Researcher: How does a small helical binder grip a surface where oily side chains and exposed backbone lie among charges of both signs? That is the problem at this site on 6-carboxy-5,6,7,8-tetrahydropterin synthase.

The target sequence is: MYINRIALEFDAAHRLLRYKGKCESPHGHTFKAEIFLRGESLNEKSFLLDFVEVKQRIGQWIESHWDHAFLLNDQDEELVQALSRVEGARLYLFPGENPSTEVMARRLFEEARRMYGERIWKVRIWESPRQYAEYLEE

The starting minibinder, of 80 residues, is: SSEEEKDEEFFREKGYEFSDKLSEIRKNENLSEEDREDIKKIIKLYPEMYNKEKSKEEREKLAEEIKKRLEKLEEKLKSQ

Here is the predicted structure of the unmutated complex.
């Protein structure tokens, strides 16, 4: 079994609806996303996948959608409406769910799987140097 | 899984597809006032697509309407 790990960083803000505590206030993190690849065979260049290419492609998705963005539950109507009027504000809507670190990990996993299939084993997202969430499927 | 779970997964996946497109559209530096109004209309349709009191067919029609509005905006902005 071969395993690769790729890391990417991005800055984003989020808010969690109906959460008791500081996360109900919109706030930001420098997130670290870790993408774990696995497989039993290598290609003709002895790679599981070209992880430079994988990092670039997933990195482009993050740059396009999450980096320097406000990650919001689409039902957060007051905040979505307010930020929609702010020139230059980047928004990414989470349909029907809070943008928790857990949901972010699942969303990025789903996108990575759409790009690369079952070789994407797991996504881990750190919201701080000491706290992370993971998502994987069997 | 139940058919309800499959339906909700379908609409969640559609919602994220739309969110990807919407985030790209909103980064365009040449959005007109008309474009911003169209974007507001699209955003207001999102919660209705997840309204479980609507039939599956109604929710599918809403998803198709959101898709068409997003595609129209994308096409307009490419010509600029």
């Amino acid at each position: 079994m071969y395993i690769n790990r790729i890391a990417l960083e991005f800055d984003a803000a989020h808010r969690l609806l109906r959460y008791k505590g500081k996360c109900e206030s919109p706030h930001g993190h420098t997130f670290k996303a870790e993408i774990f690849l696995r497989g039993e065979s290598l290609n003709e260049k002895s790679f599981l996948l070209d992880f430079v290419e994988v990092k670039q492609r997933i990195g482009q998705w993050i740059e396009s959608h999450w980096d320097h963005a406000f990650l919001l539950n689409d039902q957060d109507e007051e905040l979505v409406q307010a930020l929609s009027r702010v020139e230059g504000a980047r928004l990414y809507l989470f349909p029907g769910e809070n943008p928790s670190t857990e949901v972010m990990a699942r969303r990025l996993f789903e996108e990575a799987r759409r790009m690369y299939g079952e070789r994407i084993w797991k996504v881990r997202i750190w919201e701080s140097p000491r706290q992370y969430a993971e998502y994987l499927e069997e | 899984s139940s058919e309800e779970e499959k339906d909700e997964e379908f609409f969640r996946e559609k919602g994220y597809e739309f969110s990807d497109k919407l985030s790209e559209i909103r980064k365009n530096e040449n959005l007109s006032e008309e474009d911003r109004e169209d974007i507001k209309k699209i955003i207001k349709l999102y919660p209705e697509m997840y309204n479980k009191e609507k039939s599956k067919e109604e929710r599918e029609k809403l998803a198709e309407e959101i898709k068409k509005r997003l595609e129209k905006l994308e096409e307009k902005l490419k010509s600029q």

Modeller: The structures and outcomes here all come from computed interfaces, not from measurements of affinity. The site includes a target strand running from R90 to F94, the loop after it, and neighbouring helices carrying H65 and R107. The binder's first helix makes most of the contacts, and its second reaches target D74, L93 and P95.

Researcher: Take G15A with D20K, both in the first helix. G15 only grazes target P95. D20 rests against target W61 and H65, hydrogen bonds to Y92 and forms a salt bridge with R107, though it also lies near the acidic E111.

Modeller: Predicted binding is reduced. The binder sits differently, with A15 against P95 and K20 finding no lasting partner. Putting a positive charge opposite R107 is a plausible cause, but the two swaps come together. The starting design remains the current lead.

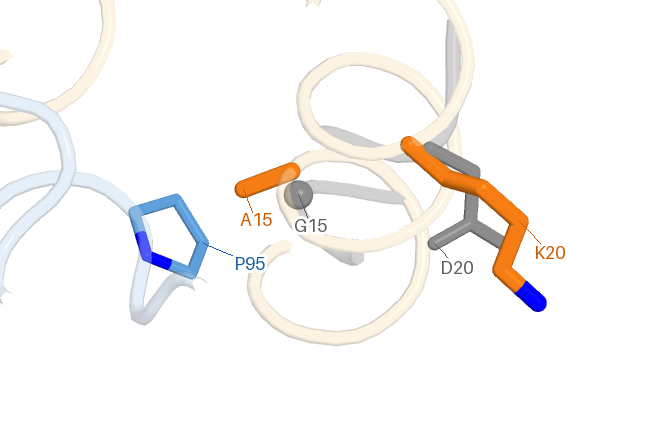
D20K and G15A near target P95, with the old binder laid onto the new pose, old side chains in gray, new ones in orange and target residues in blue. These views use one predicted model apiece and draw its polar contacts as dashes; the text counts only contacts that most of the models share.

Researcher: What about Y16I? This first-helix tyrosine lies against target Y92, F94, P95 and R107, and hydrogen bonds to E97.

Modeller: That brings a large predicted loss, and the binder cannot be placed reliably. Isoleucine is hydrophobic, but its short, branched side chain probably cannot cover the surface that a flat ring does.

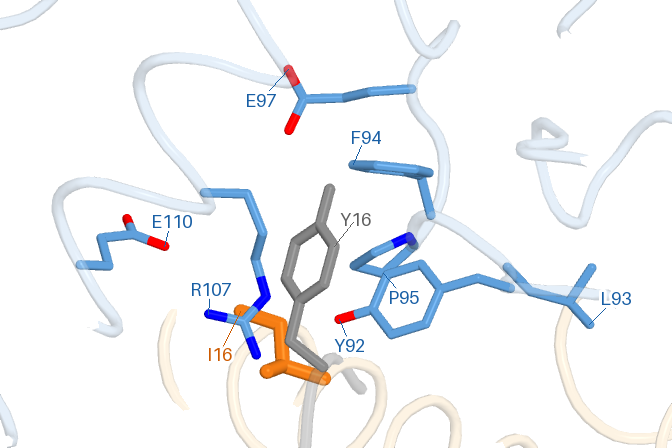
Y16I with target Y92, F94, P95, E97 and R107.

Researcher: And D20E alone? It lengthens the acid that meets target Y92 and R107 by one carbon.

Modeller: Predicted binding is much weaker. E20 keeps both the hydrogen bond and the salt bridge, while binder S19 trades its packing on target Y92 for L93. The contacts hardly explain so large a drop, though the longer side chain may fit less comfortably.

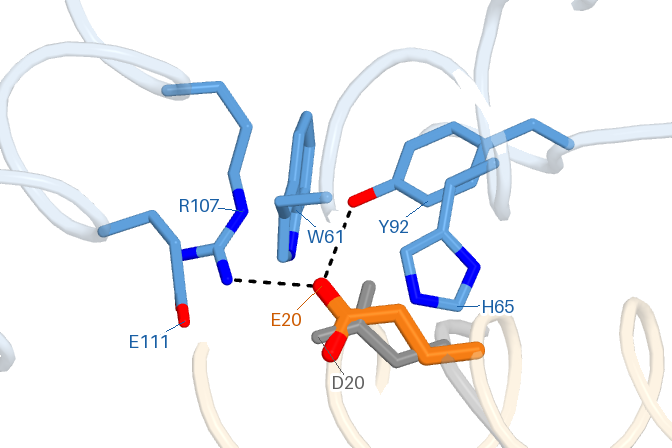
D20E with target W61, H65, Y92, R107 and E111.

Researcher: Suppose D20F is paired with I43Q. D20 has those same polar partners, and I43, in the second helix, leans on target L93.

Modeller: This mutant comes out far behind in the prediction. The binder shifts, leaving F20 just brushing target H65 and Q43 just brushing D74. Binder Y16 and S19 lose their hydrogen bonds to the target, and a new salt bridge from binder E13 to R107 apparently does not compensate. Either swap could be responsible.

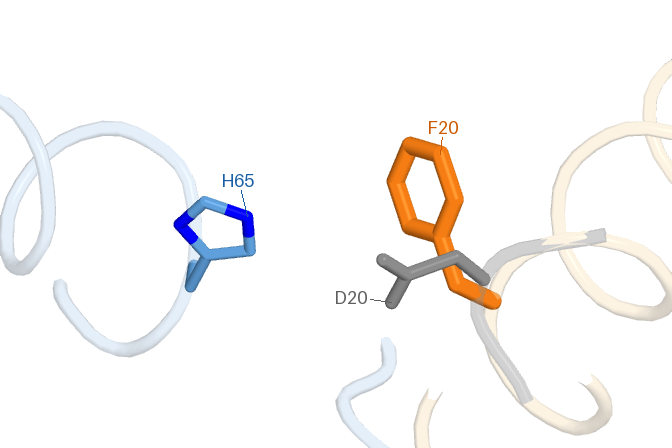
D20F near target H65, with the old binder laid onto the new pose.

Researcher: How does R12S fare? R12, early in the first helix, lies against target R106, so two positive charges are close together.

Modeller: It is a much poorer predicted binder. S12 makes no consistent contact with the target. The long arginine side chain seems to contribute more than any repulsion costs.

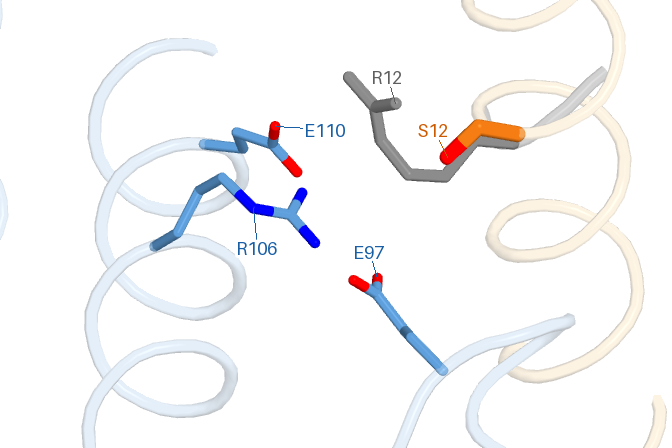
R12S with target E97, R106 and E110.

Researcher: Then consider R12K with S19L. R12 touches target R106, while S19 sits against Y92 and hydrogen bonds to the backbone of L93.

Modeller: Predicted binding is greatly reduced, with no dependable placement. Leucine cannot make serine's side-chain hydrogen bond and may crowd the strand, while lysine lacks arginine's flat tip. The pair does not reveal which matters.

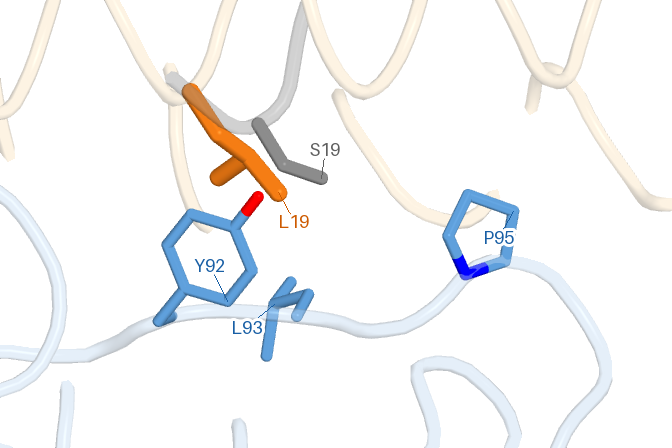
S19L with target Y92, L93 and P95.

Researcher: What happens with G15A and Y50D? G15 is at the edge of target P95, and Y50, in the second helix, rests on that proline.

Modeller: Predicted binding is improved, and this becomes the current lead with both swaps. A15 and D50 both contact P95, and D50 hydrogen bonds to the backbone of target G96 despite being near the acidic D74. Binder R36 gains a salt bridge to target E87, and K40 meets R85. Alanine may steady the helix while aspartate secures the loop, but neither is tested alone.

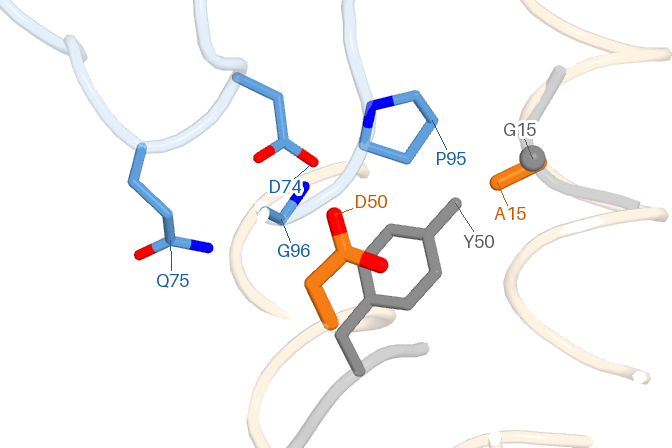
Y50D and G15A with target D74, Q75, P95 and G96.

Researcher: On that background, take Y16E with R26N. Y16 lies in its patch around target F94, while R26, farther along the first helix, touches L91 and hydrogen bonds to the backbone of A89.

Modeller: The predicted loss is large, and no trustworthy arrangement emerges. An acid at 16 could in principle pair with target R107, but it gives up the ring. That may be enough to explain the result, although R26N could contribute.

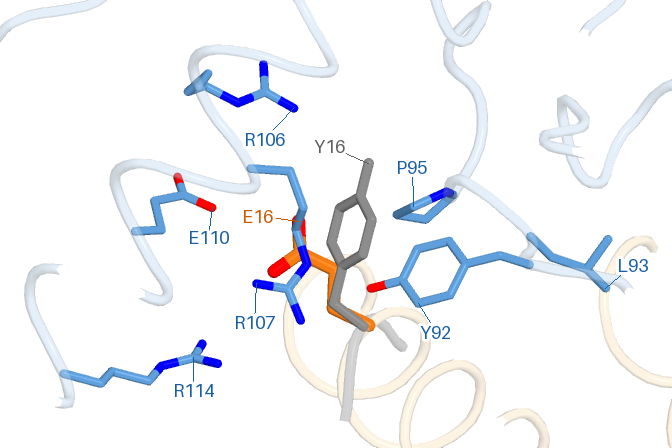
Y16E with target Y92, P95, R106, R107 and E110.

Researcher: And Y16R by itself, replacing the ring that contacts target Y92, F94, P95 and R107?

Modeller: Predicted binding is far weaker, and the binder's position is uncertain. Arginine has reach, but it would bring positive charge beside R107 and probably covers the nonpolar patch poorly.

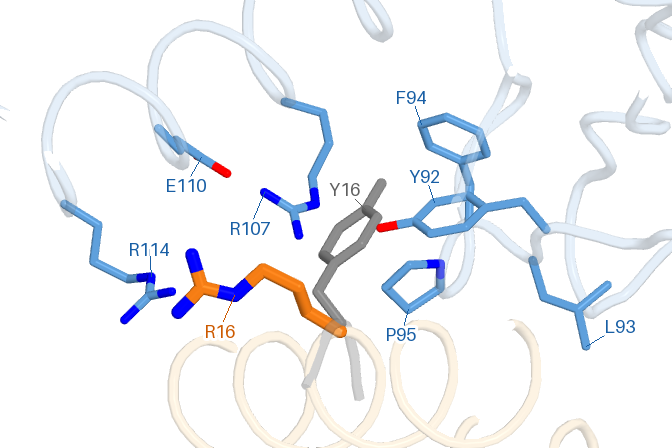
Y16R with target Y92, F94, P95, R107 and E110.

Researcher: What of R12F? In the current lead, R12 is still near target R106 and also forms a salt bridge with E110.

Modeller: It comes out behind in the prediction. F12 settles against target E97 and R106 but cannot pair with E110. The ring likely replaces some of arginine's surface contact without its charge interaction.

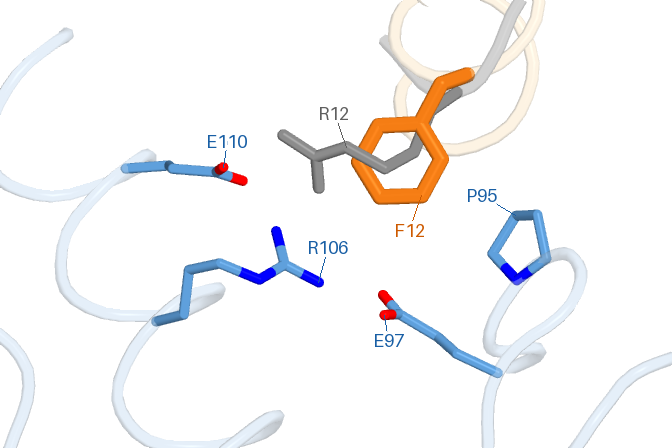
R12F with target P95, E97, R106 and E110.

Researcher: Consider K27E with P47N. K27 touches target S64 and the similarly charged R90. P47, in the second helix, touches target E77.

Modeller: Predicted binding is essentially unchanged, so the current lead stays. E27 lies against R90 without forming a salt bridge. N47 keeps the E77 contact and hydrogen bonds to the backbone of target D74, but binder R36 loses its bridge to E87. Gains and losses may cancel.

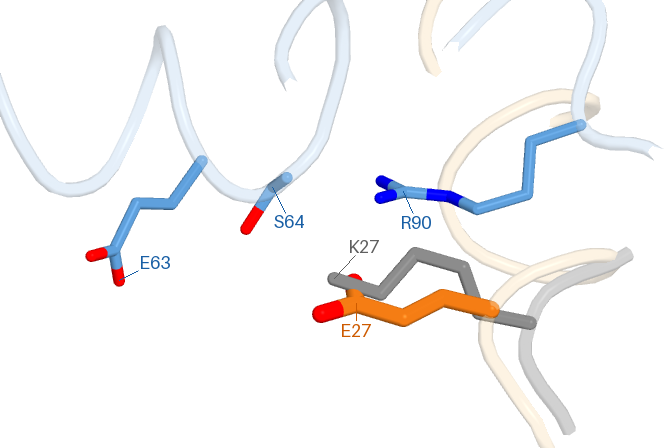
K27E with target E63, S64 and R90.

Researcher: What does S23A do? S23, on the contact face of the first helix, hydrogen bonds to target H65.

Modeller: It gives a predicted gain and joins the current lead. A23 packs against H65, and neighbouring binder E24 now hydrogen bonds to that histidine. Alanine favors helices, and its methyl group probably fits this spot while E24 supplies the polar partner.

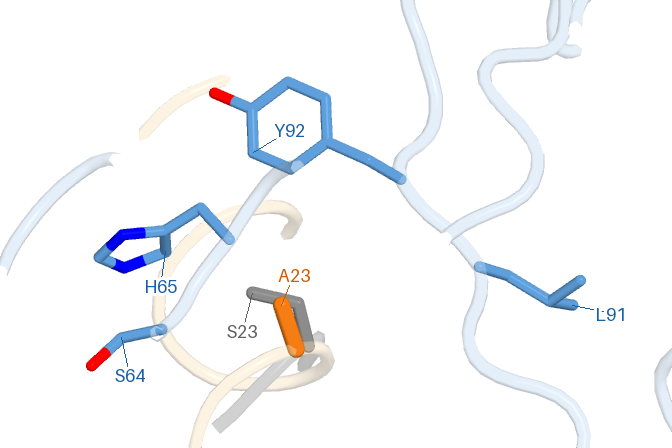
S23A with target S64, H65, L91 and Y92.

Researcher: How about R12Q with A23L? R12 pairs with target E110, and A23 sits against H65.

Modeller: Predicted binding is sharply reduced, without a credible placement. Glutamine gives up the charge pair and leucine may be too bulky beside H65, but their effects cannot be separated.

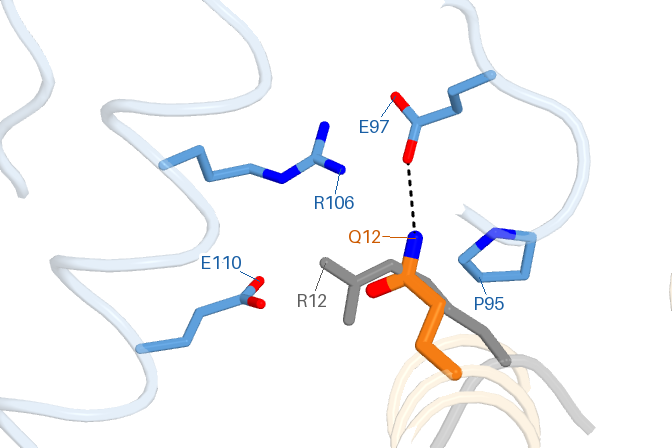
R12Q with target P95, E97, R106 and E110.

Researcher: And Y16Q? The tyrosine still contacts target Y92, F94, P95 and R107, though it no longer hydrogen bonds to E97.

Modeller: This is a far poorer predicted binder, with no settled position on the target. Nonpolar, acidic, basic and neutral polar replacements have all fared badly here, which suggests that the ring's broad packing is what matters.

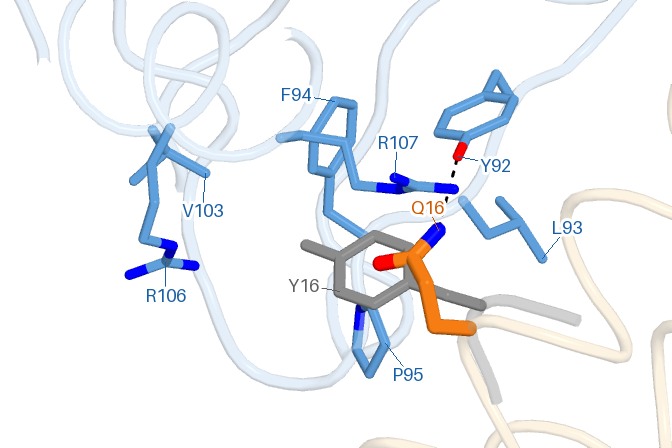
Y16Q with target Y92, F94, P95, V103 and R107.

Researcher: Take R12E with D20E. R12 bridges to target E110 near R106, while D20 engages H65, Y92 and R107.

Modeller: The mutant falls far behind in the prediction, and its placement is unreliable. E12 might attract R106 but would also face E110. Since D20E alone gave a large predicted loss earlier, this says little about the charge reversal itself.

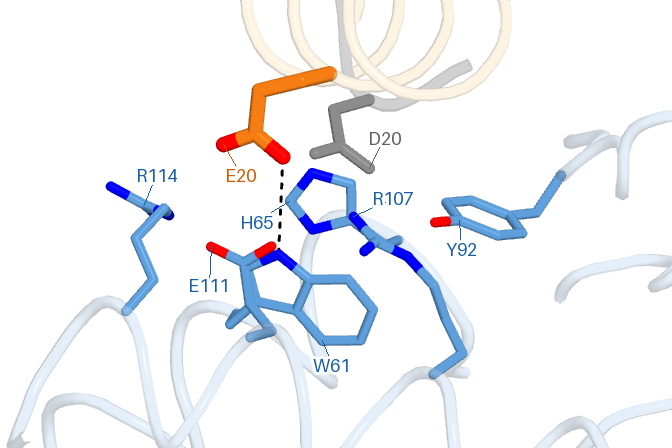
D20E with target W61, H65, Y92, R107 and E111.

Researcher: What about A15F with A23R? These alanines contact target P95 and H65, respectively.

Modeller: Predicted binding is much weaker. F15 reaches target D74, L93, F94 and P95, and R23 still touches H65. However, binder Y16 loses F94, and S19 loses both Y92 and its hydrogen bond to the L93 backbone. Extra bulk at one or both positions probably props the helix away from the strand.

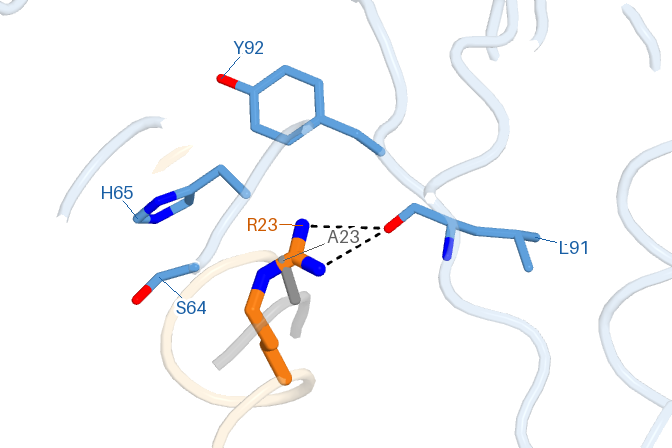
A23R with target S64, H65, L91 and Y92.

Researcher: And R26Q with K27R? R26 hydrogen bonds to the backbone of target A89, while K27 lies against S64 and R90.

Modeller: Predicted binding is stronger, and both swaps enter the current lead. Q26 rests on R90 and hydrogen bonds to the backbone of target L91. R27 hydrogen bonds to the backbone of target E63, S64 and D67, and lies against S64, H65 and R90. Arginine's branched tip can donate to several carbonyls at once, which may offset the nearby positive charge. The credit belongs to the pair.

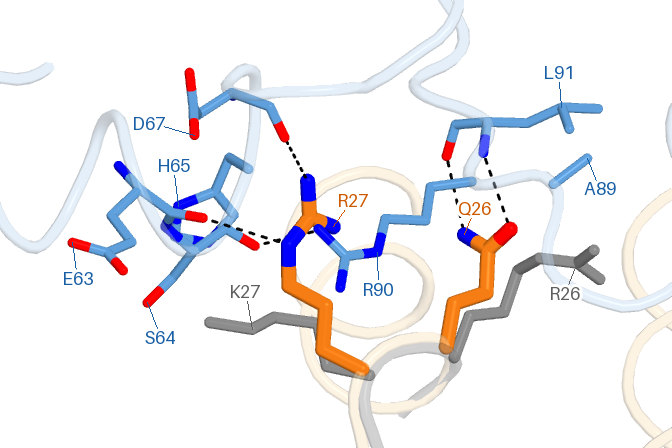
K27R and R26Q with target E63, S64, H65, D67, A89, R90 and L91.

Researcher: Which design is best overall?

Modeller: That last mutant, carrying G15A, S23A, R26Q, K27R and Y50D. It is a far better predicted binder than the start, with a confidently modelled interface.

Its sequence is: SSEEEKDEEFFREKAYEFSDKLAEIQRNENLSEEDREDIKKIIKLYPEMDNKEKSKEEREKLAEEIKKRLEKLEEKLKSQ

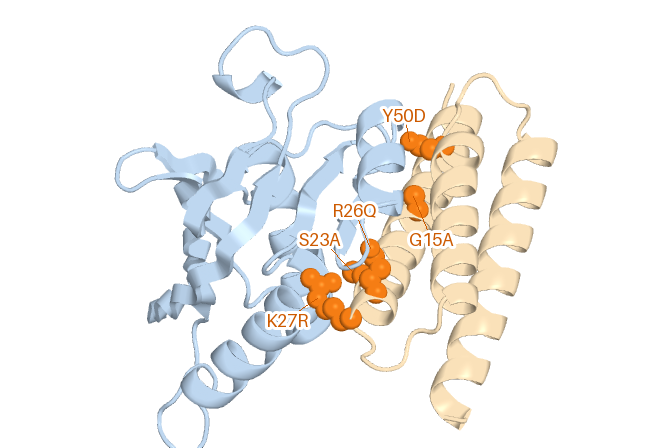
The final complex, with the target in pale blue, the binder in pale orange and side chains that differ from the start as orange spheres.

Researcher: So what does this target want from a binder?

Modeller: The predictions favor a first helix lying close to the target strand. Binder position 16 wants tyrosine's ring against target Y92, F94, P95 and R107. Position 20 wants the short acid aspartate for Y92 and R107, and position 12 wants arginine within reach of E110.

They also favor alanine at 23 against target H65. Alanine at 15 and serine at 19 accompany that close fit, though their evidence comes from paired swaps. The same caution applies to glutamine at 26, arginine at 27 and aspartate at 50, all of which hydrogen bond to target backbone.

The predictions argue against removing the ring at 16, lengthening or replacing the acid at 20, and giving up arginine at 12. More tentatively, they disfavor bulk at 15, 19 and 23. A nearby like charge is not sufficient reason to change a residue, since binder R12, D20, R27 and D50 each have one in the best predicted design.